A binder for this site on the bacterial polyamine export protein has to cover a hydrophobic surface spread over several helices while accommodating the charged side chains that border it. Leucines, methionines and phenylalanines invite burial, but the neighbouring glutamates, lysines and arginines are costly to strip of water unless they find a partner.

The target sequence, possibly a single domain of the protein, is: MVEAGALAGVLRKQEHELIENVFELESRTVPSSMTPRESVIWFDLHEDEQSLKNKVAEHPHSKFLVCNEDIDHIIGYVDSKDLLNRVLANQSLVLTGGVQIRNTLIVPDTLTLSEALESFKTAGEDFAVIMNEYALVVGIITLNDVMTTLMGDLVGQGLEEQIVARDEKLVADRWRYAD

The starting design is a 77-residue minibinder: SFSRREIARAMRIVRRLIPYAIAMLGFGIDEGETMEEVMARAKTPQQKRLVVWYFNLRKLLAILQRLAREAEEEERQ

Here is the predicted structure of the unmutated complex.
Amino acid sequence: MVEAGALAGVLRKQEHELIENVFELESRTVPSSMTPRESVIWFDLHEDEQSLKNKVAEHPHSKFLVCNEDIDHIIGYVDSKDLLNRVLANQSLVLTGGVQIRNTLIVPDTLTLSEALESFKTAGEDFAVIMNEYALVVGIITLNDVMTTLMGDLVGQGLEEQIVARDEKLVADRWRYAD
Amino acid sequence: SFSRREIARAMRIVRRLIPYAIAMLGFGIDEGETMEEVMARAKTPQQKRLVVWYFNLRKLLAILQRLAREAEEEERQ
């Protein structure tokens, strides 16, 4: 009889998955958690203002790539907050007409998720474009993508949205009592 | 279940990640502060997500420390 030993070794399924996700941060590369190339929403540098507005309304992202004619010719990115501020100031959204286009952090497709976190920290960015050795865009990855990889497999039904949007106490209570 | 070596490796990874969360957050967290207290200082949605991530990493570290103690006890039996 080893009832005491059996209880000592019990690990909840949620706890087991978190530990596995920790190991995966050092072995999985950025493509494993990215928004793939075909799913990236981007603006052409010469996109007309109405088309730009329609894309923003349809795709509520915080940042949008700006590219010239194709996604592999990256100009930079625009922050949706900057676009909103221009609307409120009655300024044009034409990208060549004074919109701030910021430099994009670019990382190789061989970078591990943990190395991506270091790149975000060093650059002071939360968003990067992934390129392969042929200088083609493979996709984009955000700090939130990496955070979701670590945590989201357990709570993939919107717990992160609860935390950000509503009741931080509720989320804290769940983790405090999950042991 | 995880071996002692696997638990120790996971602990090293988590211990490395905690300072990254603090650095990205941009303000310090005292050891005794609760998530509620720290969350009150977070102003942006990204800061709020980083606070949650930090406390989840701390909780995960505590789980790993418990598992390490249990693994040592099992080896002595």

All structures and effects on binding are computed, not measured. The binder meets the target with its N-terminal loop and its first and third helices. Each mutant is made from the best design so far and compared with it, and its substitutions are kept only if predicted binding improves.

## K59→N

K59→N, in binder helix 3, leaves predicted binding about the same. The lysine lies against target W175, whereas the asparagine has no steady partner and the binder shifts. The contact with W175 therefore seems dispensable.

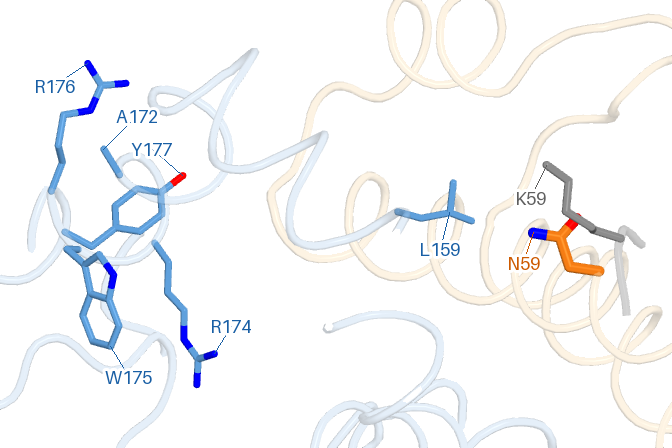
K59→N near target W175 and R176, with the old side chain in gray, the new one in orange and target residues in blue. Here and below, any dashes link polar atoms that lie close in one sampled model; only those that persist from model to model count as bonds in the text.

## F2→W and K59→L

Combining F2→W in the N-terminal loop with K59→L makes little difference to the modelled interaction. The tryptophan keeps the phenylalanine's contacts with target H16, I19, E20 and F23, though not L11. Binder L59 lacks the contact with target W175, and in the shifted pose binder Q46 leaves target D126. A larger aromatic ring appears tolerable at position 2.

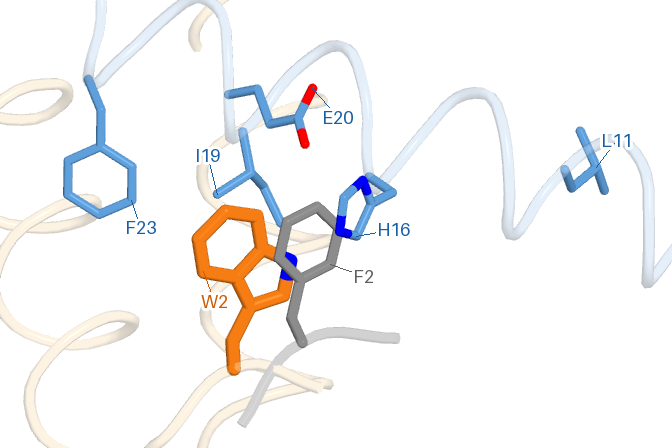
F2→W beside target L11, H16, I19, E20 and F23.

## F2→A and Y20→R

The mutant carrying F2→A and, in helix 1, Y20→R is a far poorer predicted binder. It yields no reliable pose, so only the old contacts can be interpreted. Alanine removes the ring that covers target I19 and F23, while arginine replaces a tyrosine that rests on target L117 and K121 and hydrogen-bonds to E118. Either change could be responsible.

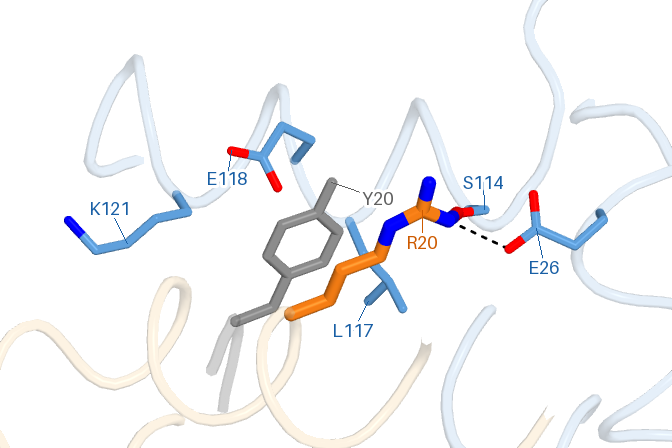
Y20→R with target L117, E118 and K121.

## E36→D

Predicted binding is essentially unchanged by E36→D. This position lies in binder helix 2, and neither acid makes steady contact with the target, so shortening the side chain while keeping its charge presumably has little to disturb.

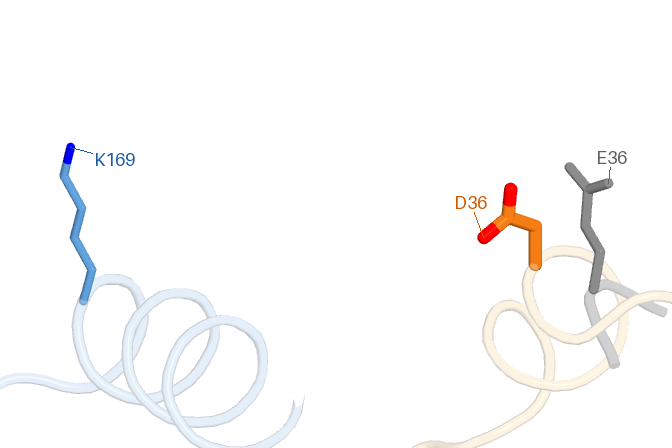
E36→D shown with target K169.

## F2→R and E70→A

Together, F2→R and E70→A are predicted to weaken binding. The arginine forms a salt bridge with target E20 and still touches F23, but gives up L11, H16 and I19. In helix 3, the alanine loses the glutamate's contact with target A8 and only grazes L7. The binder shifts, bringing its L17 onto target L117. An ion pair may be poor compensation for lost hydrophobic packing, although the two substitutions cannot be separated.

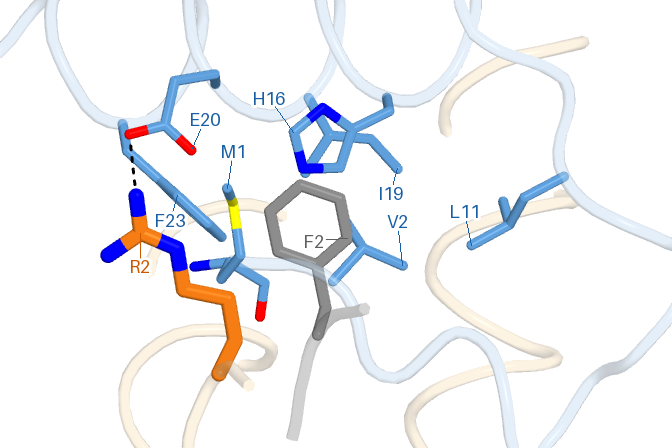
F2→R among target L11, H16, I19, E20 and F23.

## P45→D and L67→W

With P45→D and L67→W, both in helix 3, the modelled interaction gets stronger. Position 45 has no steady target contact before or after. At position 67, the leucine touches target L11, whereas the tryptophan, in a shifted pose, spreads over target R12, E15, H16 and I19 and hydrogen-bonds to E15. An indole offers both a broad face and a hydrogen-bond donor to this partly polar patch, making it the likelier, though unproven, cause. Both substitutions are carried forward.

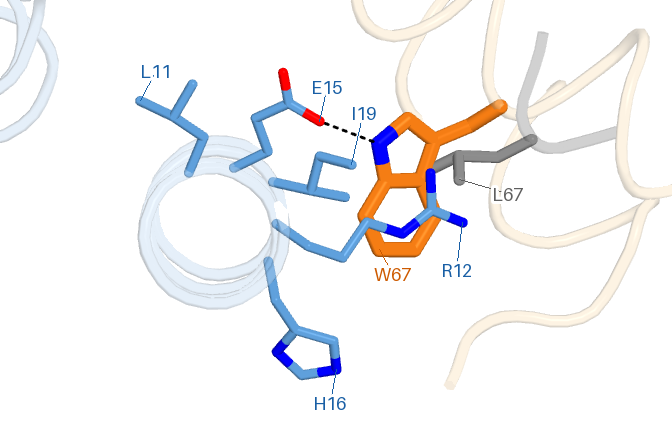
L67→W beside target L11, R12, E15, H16 and I19.

## Y20→I

The Y20→I mutant is predicted to bind more tightly and becomes the best design so far. Isoleucine retains the packing against target L117, E118 and K121 without the tyrosine's hydrogen bond to E118, and binder A23 regains contact with target K121. The hydrogen bond thus appears unnecessary, and the smaller side chain may let helix 1 settle more closely.

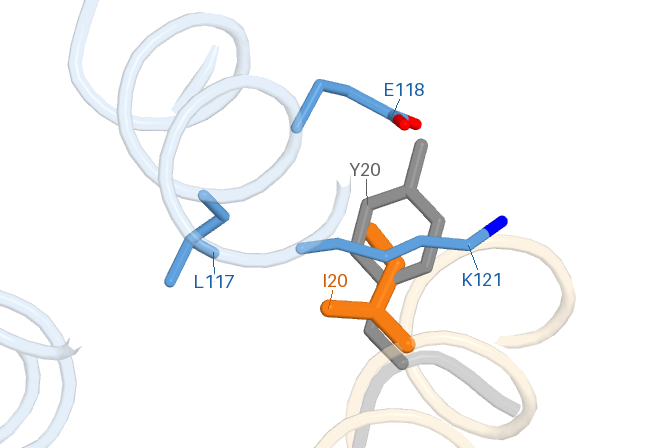
Y20→I against target L117, E118 and K121.

## K59→E and W67→L

Predicted binding is weaker when K59→E accompanies the reversion W67→L. The glutamate reaches target W175, but the leucine merely brushes target L11 and I19, and the hydrogen bond to E15 disappears. As the pose moves, binder L60 leaves target V22 and binder E70 loses its salt bridge to target R12. Since D45 is still present and earlier changes at position 59 are tolerated, the result points to the tryptophan, without excluding a cost from the new charge.

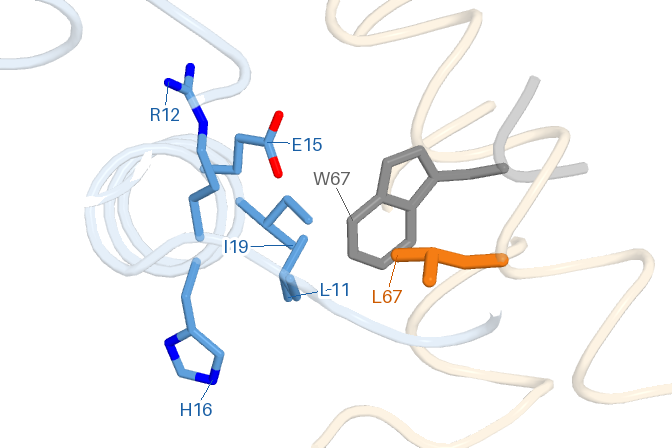
W67→L with target L11, R12, E15, H16 and I19.

## F2→L and R9→M

F2→L with R9→M, in helix 1, makes the modelled interaction much weaker. Leucine holds target I19 but not H16, E20 or F23. Methionine preserves the arginine's packing on target F23 but cannot form its salt bridge to E26. Binder W67 and E70 also lose target R12, and new contacts with target M147 and L150 apparently fail to compensate. The missing ring and the missing charge may both contribute.

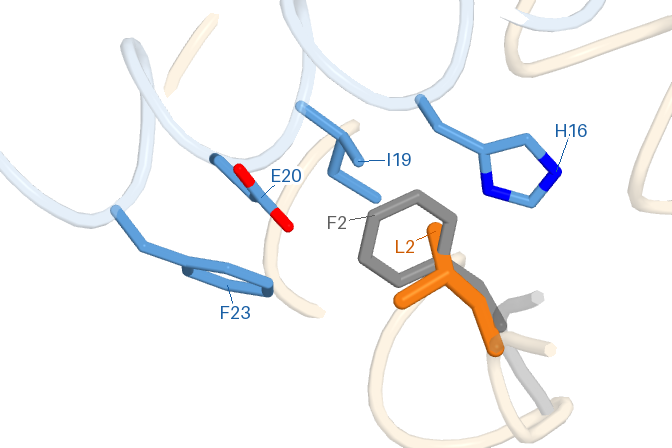
F2→L beside target H16, I19, E20 and F23.

## A23→Y and I63→R

Introducing A23→Y in helix 1 and I63→R in helix 3 gives a much poorer predicted binder. The tyrosine, for all its bulk, contacts only target K121, as the alanine does. The arginine forms no salt bridge with target E15, on which the isoleucine rests, and only skims it. The binder shifts and its R66 loses a salt bridge to that same glutamate, suggesting that one or both larger side chains disturb the fit.

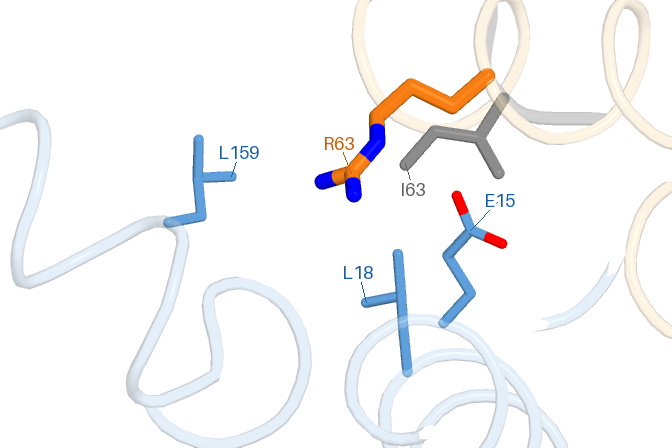
I63→R near target E15, L18 and L159.

## Q46→R

Q46→R, early in helix 3, neither strengthens nor weakens predicted binding appreciably. The glutamine hydrogen-bonds to target D126, while the arginine, despite its complementary charge, hardly touches it in the shifted pose. This polar contact seems to contribute little, perhaps because water competes for it.

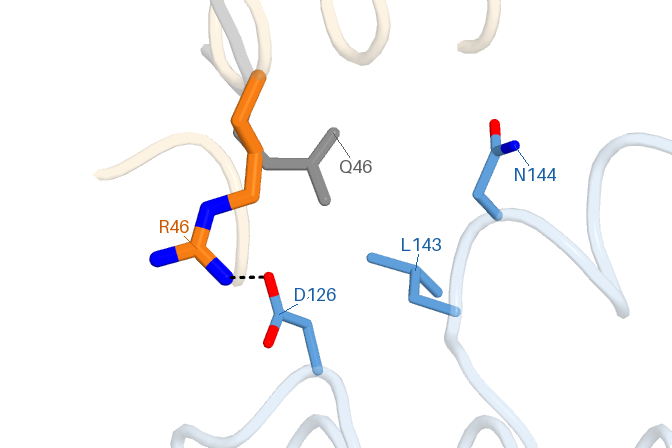
Q46→R with target D126, L143 and N144.

## Q46→N, W53→Y, K59→Y and E70→W

A mutant with Q46→N, W53→Y, K59→Y and E70→W along helix 3 is predicted to bind more weakly. Binder W53 covers target L117, L143, M147 and M151, of which Y53 keeps only M147. The shorter N46 loses the hydrogen bond to target D126, Y59 finds target L170, and W70 trades a salt bridge with target R12 for packing on L7 and R12. The added aromatic contacts seem not to repay the losses, but no single substitution can be blamed.

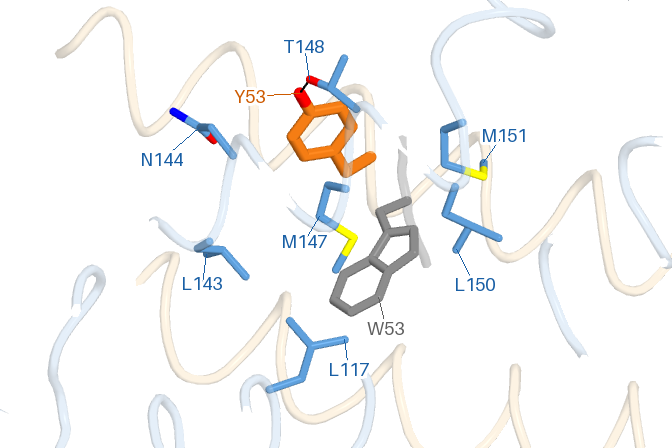
W53→Y among target L117, L143, M147 and M151.

## R16→M, L17→F, M24→V and L60→D

R16→M, L17→F and M24→V in helix 1, together with L60→D in helix 3, are predicted to weaken binding greatly. Binder M16 touches target E118 in place of the salt bridge to E26, F17 gains packing on target L117 and M147, and V24 keeps target L143 but exchanges F120 and K121 for M147. At position 60, a leucine lying on target V22 becomes an aspartate close to target E15. Repulsion between these acids is a plausible cause, though it is not tested alone.

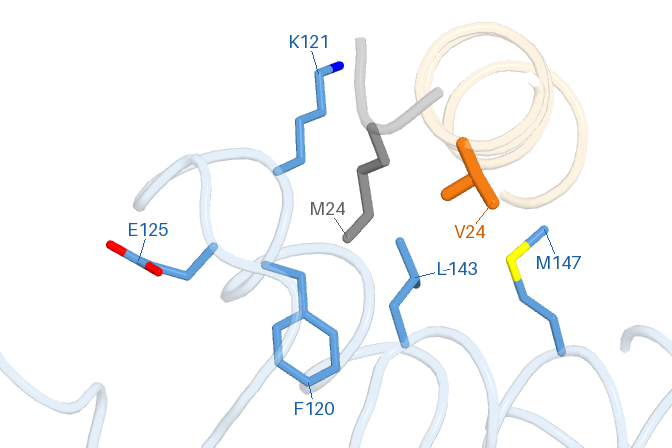
M24→V with target F120, K121, L143 and M147.

## I63→L

The modelled interaction gets weaker with I63→L. Both isomers lie against target E15, so the direct contact does not explain the difference. The pose does shift: binder R66 loses its salt bridge to target E15, and binder L60 moves from target V22 to I19. The β-branched shape of isoleucine may help position helix 3.

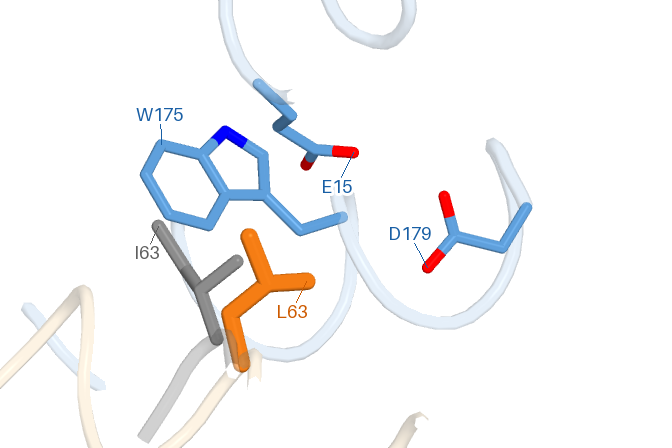
I63→L near target E15, W175 and D179.

## F2→I, R49→E, V52→Y and L57→N

When F2→I is joined by R49→E, V52→Y and L57→N in helix 3, predicted binding is far weaker. The complex cannot be modelled with confidence, so the new contacts are unknown. Beforehand, binder R49 and V52 only graze the target, whereas F2 covers the patch around target F23 and L57 rests on target M151. Losing the ring and making a hydrophobic position polar are both possible explanations.

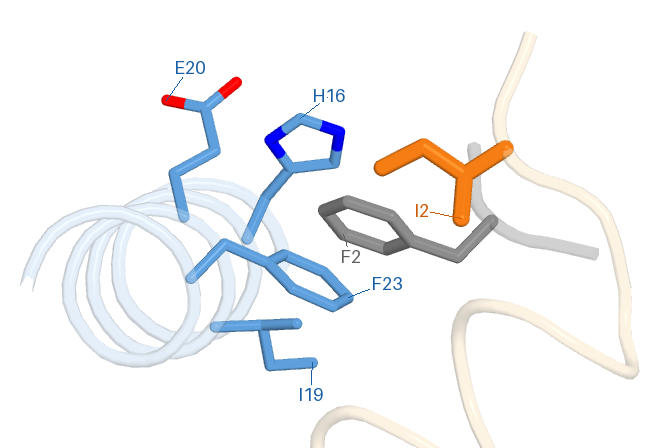
F2→I, laid onto the earlier design's pose, beside target H16, I19, E20 and F23.

## L17→I, A21→I, M24→L and W53→N

The mutant combining L17→I, A21→I and M24→L in helix 1 with W53→N in helix 3 is a better predicted binder, and all four substitutions are kept. Binder I17 settles on target L117, which the leucine scarcely reaches, and I21 makes a new contact with target L143. Binder L24 keeps target F120 and adds G124, releasing K121 and L143, while N53 retains only target M147. In the shifted pose, binder L60 gains target L150 and M151 as binder L57 leaves M151. Aliphatic side chains thus appear to take over the surface vacated by the tryptophan, although the gain can be assigned only to the set.

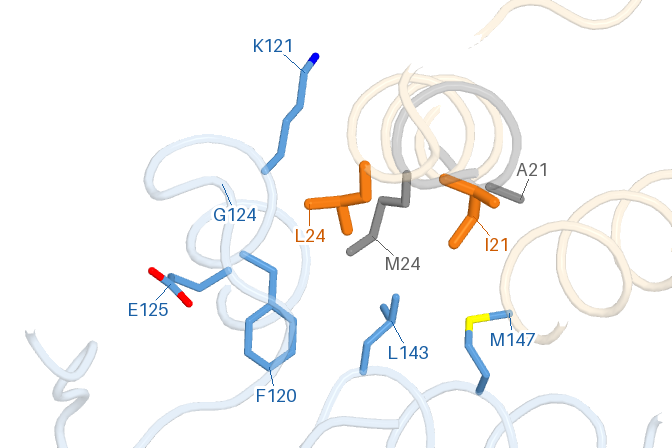
M24→L and A21→I with target F120, K121, G124, L143 and M147.

## The resulting design and its interface

The best design overall carries L17→I, Y20→I, A21→I, M24→L, P45→D, W53→N and L67→W. It has a confidently modelled interface and is predicted to bind far more tightly than the starting design.

Its sequence is: SFSRREIARAMRIVRRIIPIIIALLGFGIDEGETMEEVMARAKTDQQKRLVVNYFNLRKLLAILQRWAREAEEEERQ

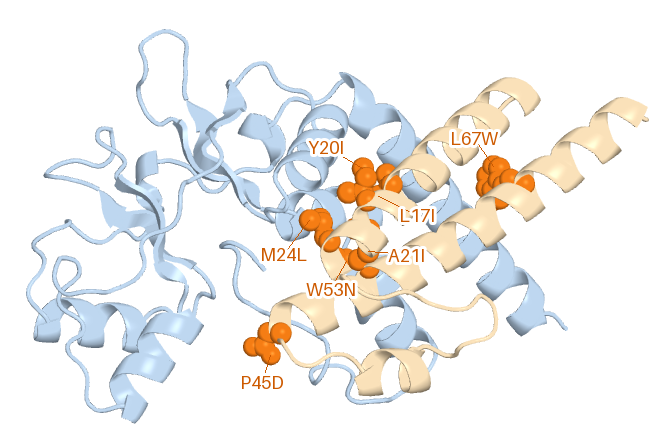
The final complex, with the target in pale blue, the binder in pale orange and side chains that differ from the start as orange spheres.

The predictions favor aromatic side chains at binder positions 2 and 67, both against the target helix bearing H16 and I19. Phenylalanine or tryptophan serves at position 2, and tryptophan is preferred to leucine at 67. Every mutant without a ring at position 2 is a poorer predicted binder, although each also carries other substitutions.

Along helix 1, the predictions favor branched aliphatic residues at positions 17, 20, 21 and 24, facing target L117, F120 and L143; only the benefit of I20 is shown in isolation. In helix 3, they support leucine at 60 and isoleucine at 63, while position 53 can be small and polar when accompanied by the repacked helix 1. Around this core, the final model pairs binder R9, R16, R66 and E70 with target E26, E118, E15 and R12, respectively. Binder positions 36, 46 and 59 tolerate the single substitutions tried.

Leucine at position 63 is best avoided. On the less direct evidence of combined substitutions, so are an acid at 60, loss of the positive charge at 9, and the pairing of bulky residues at 23 and 63.